NrdR is a bacterial transcriptional repressor of ribonucleotide reductase genes. The site on it was mostly helical, with adjoining strands and loops, and mixed hydrophobic side chains with lysines and arginines.

Target sequence: MRCLACHYPDTKVTDSRLAGDGLAVRRRRMCQKCGFRFSTYEEHEILNLTIVKRNGNKVPYAREKLESGIKKSFQKRPITDENFRMLISHIERDIEILGTPEVTSSDVGEIVMEHLKSIDDVAYIRFASVYRSFTDAESFRQELKTLTPLSHVSRTRAGKARKNMPRRKNPKYRTKK

Starting 68-residue minibinder: MKYDFSGLTLEQLELYADASEIAYEAALARARGEDDFVSFGLERSKPEDHPILAEKVRRAKEAYRARR

Predicted complex (target, then binder):
């Protein structure tokens, strides 16, 4: 890989670590000419996937559009770049596990909502408001009922490692600044 | 019952207003052809729905400010 600073064509890998819950590799690199050091991140890529819209129209899957849509749900919400990347990797893994070259937008939307529900109730509701189109306050209240009993009991520390949330008094407000 | 927020707590009403605004902005983006993935599975919004969505956002924000 070419040096980012001086464009020398050969850079040396000095360290490699698993990242993204084992779904990615983070590498440290150093230029053999100028000594510039940088990191690269190697992860799976979805290729040749088609999204089937509700009207039957087909569009190619684009990771950038997935990221952009989910990022909007986290506006003013604390999430690290590393945790956001891990979230996207987990969603893409679940899409690939469906094992088909075509997936519906409904399939992808449900996968995304399931992941958001386990991570951040506000991000979930923001995403769901676009996807399910809450028509009034009552339909919104019914959606909140699906969160309160489950999110408190099953997801605070339910993961194997304590990677879901920092140890704060208000876990909904992650203060990673 | 379009604008009855009496069943929501103040925190829930704030979230409802916030989420409704995101849904309205997403609908406008779809009408302009500015799709992100959240909107890929959704059809273009109809222009006649935009004032309805905007009124919902306005009413929810007003109710929040009045109770805050």
């Amino acid at each position: 890989m070419r040096c980012l600073a001086c464009h020398y064509p050969d850079t040396k890998v000095t360290d490699s670590r698993l990242a993204g819950d084992g779904l990615a590799v983070r590498r440290r690199r150093m230029c053999q000419k100028c000594g510039f050091r940088f990191s690269t991140y190697e992860e799976h890529e979805i290729l040749n996937l088609t999204i089937v819209k509700r009207n039957g129209n087909k569009v190619p899957y684009a990771r950038e559009k997935l990221e952009s849509g989910i990022k909007k749900s986290f506006q003013k919400r604390p999430i690290t770049d590393e945790n956001f990347r891990m979230l996207i990797s987990h969603i893409e893994r679940d899409i690939e596990i469906l094992g088909t070259p075509e997936v519906t937008s409904s399939d992808v939307g449900e996968i995304v909502m399931e992941h958001l529900k386990s991570i951040d109730d506000v991000a979930y509701i923001r995403f769901a408001s676009v996807y399910r189109s809450f028509t009034d306050a009552e339909s919104f209240r019914q959606e909140l009922k699906t969160l309160t009993p489950l999110s408190h009991v099953s997801r605070t520390r339910a993961g194997k490692a304590r990677k879901n949330m920092p140890r704060r008094k208000n876990p909904k407000y992650r203060t990673k600044k | 019952m379009k604008y009855d927020f009496s069943g929501l707590t103040l925190e829930q009403l704030e979230l409802y207003a916030d989420a409704s605004e995101i849904a309205y902005e997403a609908a406008l983006a779809r009408a302009r052809g500015e799709d992100d993935f959240v909107s890929f599975g959704l059809e273009r919004s109809k222009p006649e729905d935009h004032p309805i969505l905007a009124e919902k956002v306005r009413r929810a924000k007003e109710a929040y400010r009045a109770r805050r």

The binder met this site mainly through its first helix and the loop that followed. All structures and binding outcomes here were computed, not measured. Each mutant was built on the baseline, the best design up to that point.

## Mutant 1: D36Q+V38H+K56E

Binder D36 formed a salt bridge with target K72, V38 lay against target G69 and V130, and K56 hydrogen-bonded to the target's F134 backbone. Predicted binding was reduced. All three replacements only grazed the target, so any of the lost interactions could have been responsible.

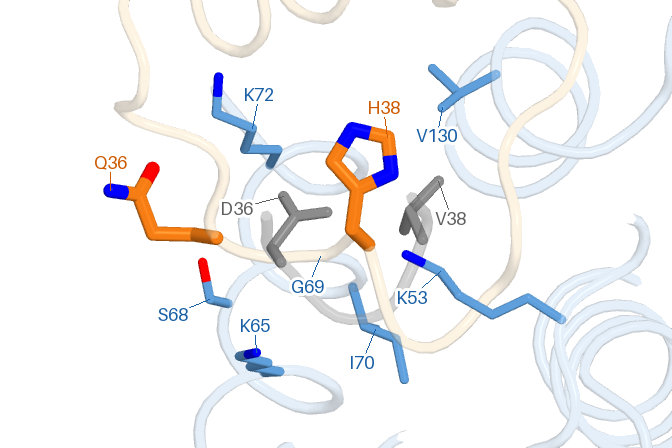
D36Q and V38H near target K53, K65, K72 and V130, with old side chains gray, new ones orange and target residues blue. These views use one predicted model apiece and draw its polar contacts as dashes; the text follows the consensus of the predictions, so the two can differ.

## Mutant 2: I22V+F40R

Helix residue I22 touched target R126, and loop residue F40 touched target K65. By the model, this mutant was more likely to bind, and it became the baseline. V22 kept its contact, while R40 reached target R54, S106 and Y131, and binder G41 gained a backbone hydrogen bond with target V130. The new loop contacts may have outweighed repulsion between R40 and target R54.

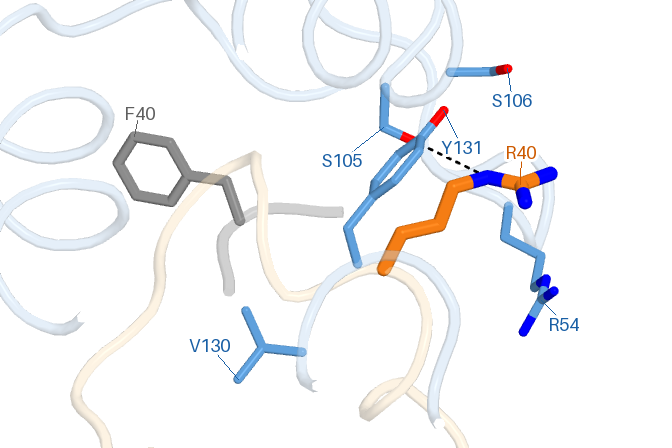
F40R near target R54, S106 and Y131, with the old binder overlaid on the new pose.

## Mutant 3: L15F+A23Q+E25L

In the binder's first helix, L15 rested on target V122 and F140 and A23 on target S129, while E25 had no steady partner. Predicted binding was greatly reduced. The binder could not be placed with confidence, leaving no contacts to explain why, though larger side chains at 15 and 23 may have crowded the interface.

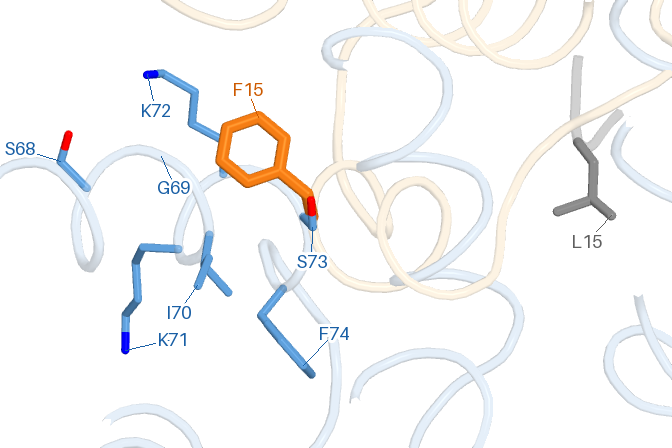
L15F overlaid on the earlier design's pose, with target residues S68 to F74.

## Mutant 4: L15A+R40M

Binder L15 contacted target V122 and F140, and R40 lay against target R54, S106 and Y131. The model rated the mutant less likely to bind. A15 only brushed target F140, M40 moved to target I51 and K53, and binder G41 lost its bond to target V130. Alanine was probably too short for its hydrophobic patch, although the loop change may also have mattered.

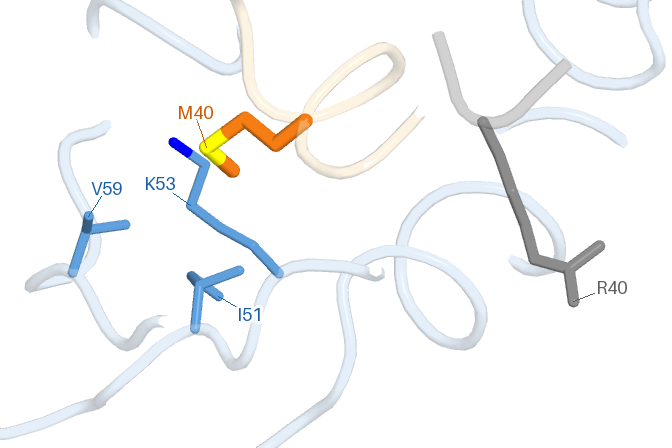
R40M near target I51, K53 and V59, with the old binder overlaid on the new pose.

## Mutant 5: E11F+L15V

Binder E11 made no lasting contact, whereas L15 sat on target V122 and F140. Predicted binding fell sharply. The pose shifted, with F11 on target L147 and T148 and V15 on target I125, L144 and L147. Binder G7 lost its bond to target R141, and L8 left target A137 and F140. The new hydrophobic contacts may have drawn the helix out of position.

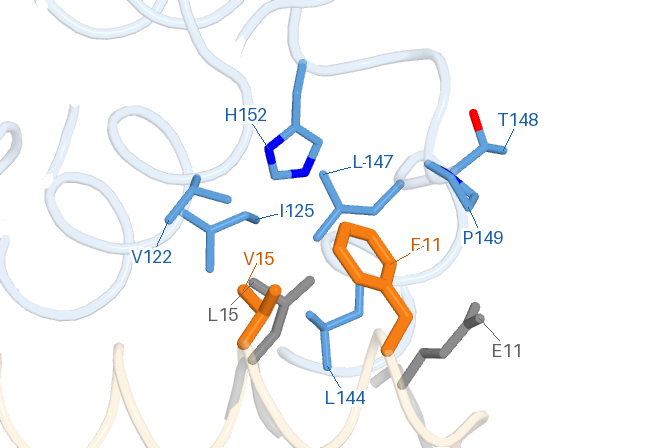
L15V and E11F near target I125, L144, L147 and T148.

## Mutant 6: K2F+D4N+F37W

Binder K2 and D4 skimmed target T135 and A137, while F37 nestled among target I51, V59, Y61, A62, K65 and L66. The mutant was less likely to bind, by the model. F2 and N4 stayed peripheral, and W37 touched target K65, L66 and V108 but missed the rest of the pocket, suggesting that the larger ring fitted less well.

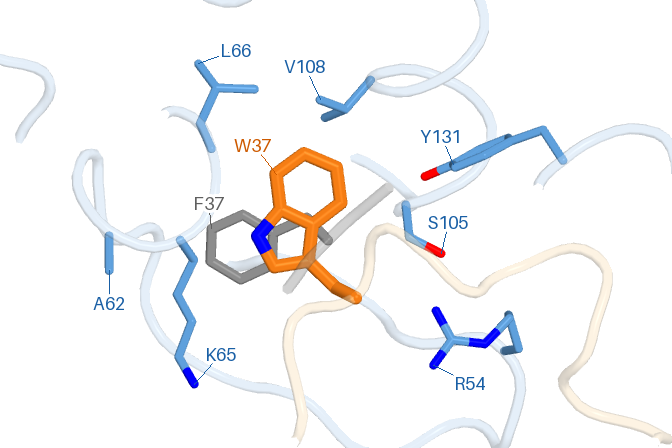
F37W near target A62, K65, L66 and V108.

## Mutant 7: E11Q+Y16E+E25K

Binder Y16 covered target D136, A137 and F140; neither E11 nor E25 had a steady contact. The model made binding much less likely. In a shifted pose, E16 touched target L144, Q11 grazed target T148 and K25 stayed free. Replacing an aromatic ring with a negative charge beside target D136 plausibly unseated the helix.

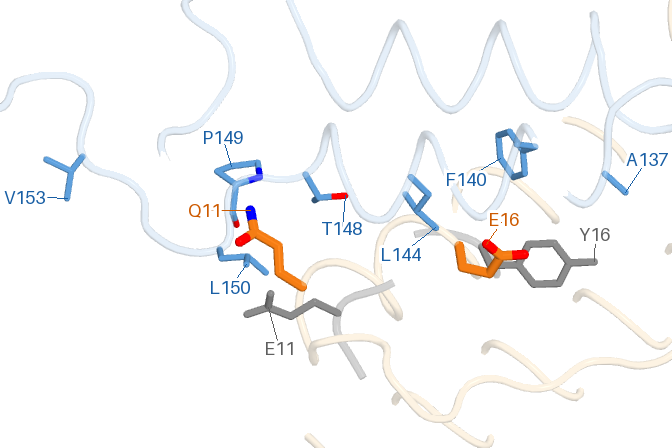
Y16E and E11Q near target A137, F140, L144 and T148.

## Mutant 8: D4P+E11R

Binder D4 lightly touched target A137, and E11 lacked a regular partner. Predicted binding was reduced. Both replacements made only glancing contacts, while binder L8 lost target F140 and binder R40 lost its packing against target R54. The effect may have been indirect, as the mutated residues' own contacts did not explain it.

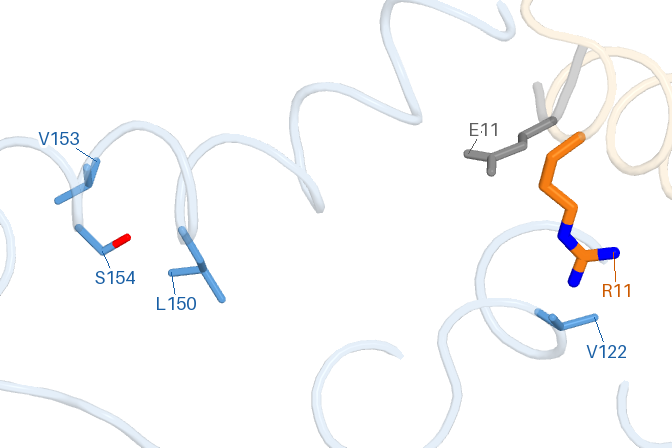
E11R near target V122, L150, V153 and S154.

## Mutant 9: Y16L+K56V

Binder Y16 lay on target D136, A137 and F140, and K56, in the second helix, bonded to the target's F134 backbone. This mutant was far less likely to bind, by the model. No reliable pose emerged. Losing both a broad ring and a hydrogen-bond donor may have loosened this end of the interface.

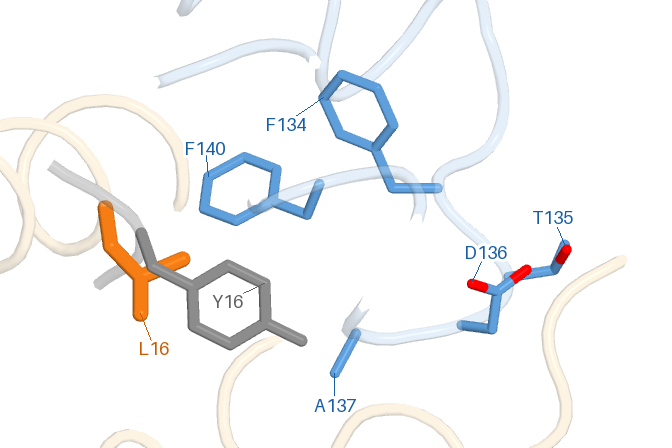
Y16L with target D136, A137 and F140.

## Mutant 10: D35E+R40W+H50L

Binder D35 formed a salt bridge with target K53, R40 touched target R54, S106 and Y131, and H50 had no steady contact. Predicted binding improved, making this the baseline. E35 kept the bridge and added a backbone hydrogen bond to target K65, W40 spread over target I51, K53, V59 and K65, and L50 stayed free. Binder D36 and F37 also gained hydrogen bonds, though G41 lost some. Tryptophan probably helped by removing a repulsive charge and covering nonpolar surface, but it was not tested alone.

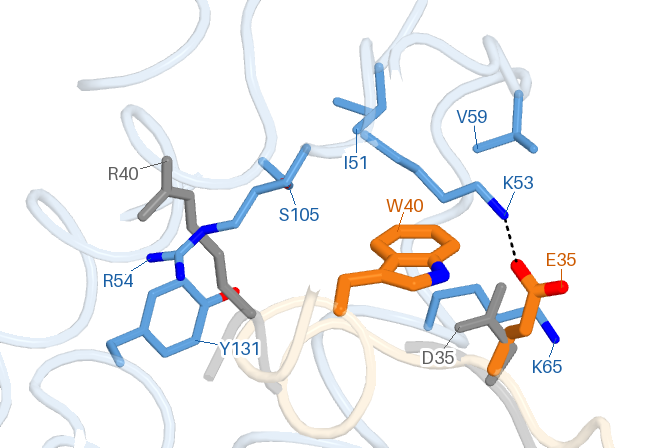
R40W and D35E near target I51, K53, V59 and K65.

## Mutant 11: A19N+F37Y

Binder A19 touched target I125 and bonded through its backbone to target S129. F37 filled the pocket of target I51, Y61, K65, L66 and V108. Predicted binding was strongly reduced. N19 met target I125 and R126 but lost the bond; Y37 bonded to the target's A62 backbone but left I51 and V108. Extra bulk and polarity seemingly suited one or both snug positions poorly.

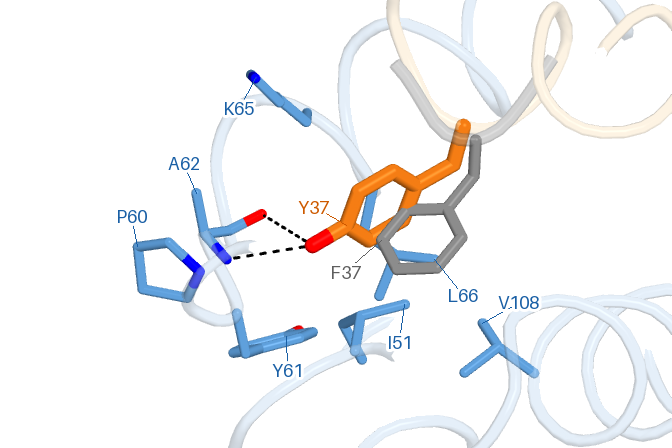
F37Y near target Y61, A62, K65 and L66.

## Mutant 12: V22I+V38I

Binder V22 leaned on target R126, and V38 on target G69, F127 and V130. The model judged this mutant more likely to bind, and it became the baseline. Both isoleucines kept the same partners, and binder D36 gained a hydrogen bond to the target's G69 backbone. An extra carbon may have filled space better at either position.

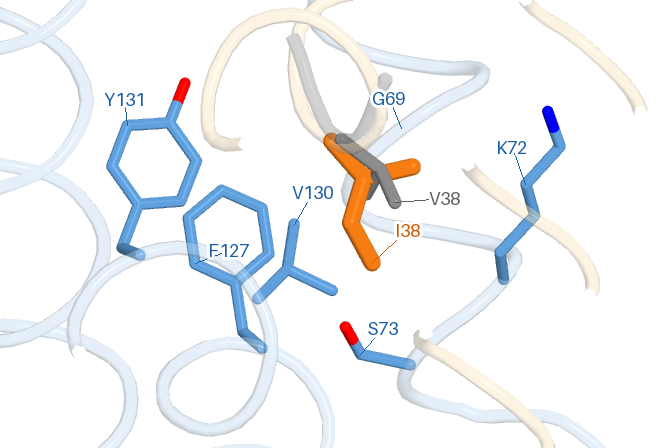
V38I near target G69, F127 and V130.

## Mutant 13: L15W+W40Q

Binder L15 contacted target V122, I125 and F140, while W40 covered target I51, K53, V59 and K65. Predicted binding dropped steeply. Q40 retained only target K53. W15 added target D121 and L144, but binder L8 lost target F140. Reduced coverage at 40, crowding at 15, or both probably outweighed the added contacts.

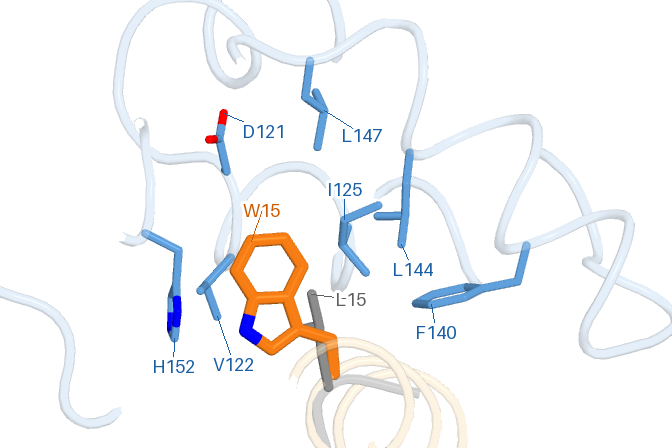
L15W near target D121, V122, I125, F140 and L144.

## Mutant 14: D36S+F37L

Binder D36 hydrogen-bonded to target S68 and G69 and paired with target K72, while F37 occupied its pocket. By the model, binding became much less likely. S36 lost those polar links. L37 kept its backbone bonds and reached target I70 and F127, but left I51 and Y61. Serine probably lacked the reach and charge, and leucine the breadth, of the residues they replaced.

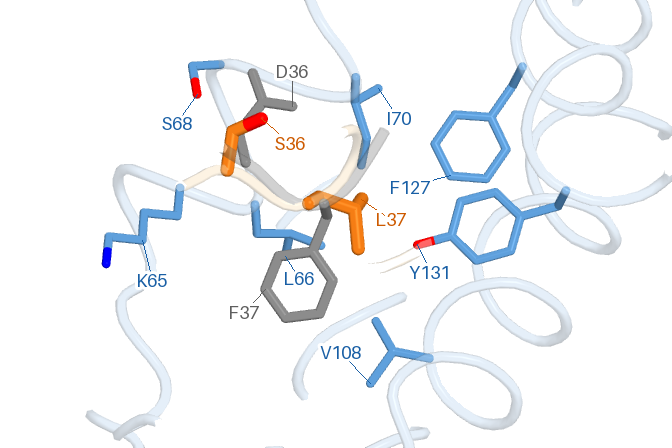
F37L and D36S near target K65, L66, S68, I70 and F127.

## Mutant 15: G7E+E35D+I38D

The backbone of binder G7 bonded to target R141, E35 engaged target K53 and K65, and I38 sat on target G69, F127 and V130. Predicted binding was greatly reduced. E7 formed a salt bridge with target R141 but approached like-charged target E138, and D35 paired with target K65. D38 had no steady contact, and binder D36 lost its hydrogen bonds. Placing a charge at the hydrophobic patch facing position 38 was a likely, though unisolated, cause.

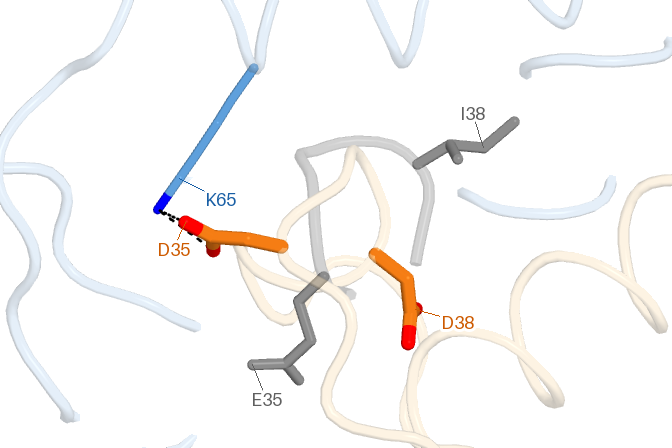
I38D and E35D with target K65, the old binder overlaid on the new pose.

## The final design

Mutant 12 was the best overall. It differed from the start by D35E+V38I+F40W+H50L, position 22 having returned to isoleucine. By the model, it was far more likely to bind than the start, and its interface was confidently predicted.

Final sequence: MKYDFSGLTLEQLELYADASEIAYEAALARARGEEDFISWGLERSKPEDLPILAEKVRRAKEAYRARR

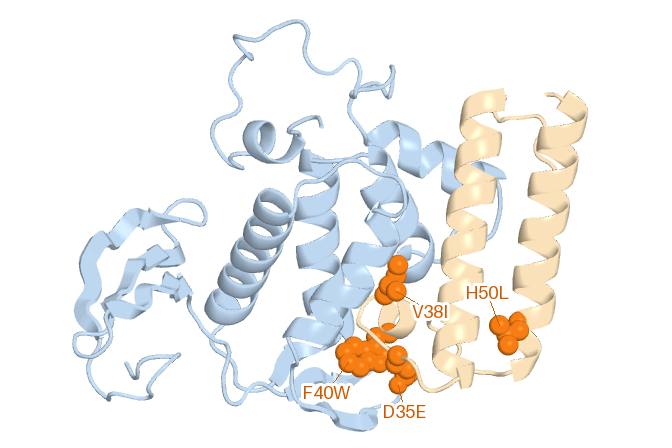
The final complex, with the target pale blue, the binder pale orange and side chains that differ from the start as orange spheres.

## What the predictions favored

Mutations always came in groups, so these preferences were inferred. On the binder's first helix, the predictions favored leucine at 15 and an aromatic ring at 16, both against target F140, supported by L8, a small residue at 19 and K56 from the second helix.

In the binder's loop, they favored acidic residues at 35 and 36 for target K53 and K72, phenylalanine at 37 for the pocket around target L66, isoleucine at 38 for target F127 and V130, and tryptophan at 40 over target I51 and V59.

They disfavored mutants that resized L15, replaced Y16 or F37, neutralized D36, or put polar side chains at 19 or 38, even when new contacts formed in exchange.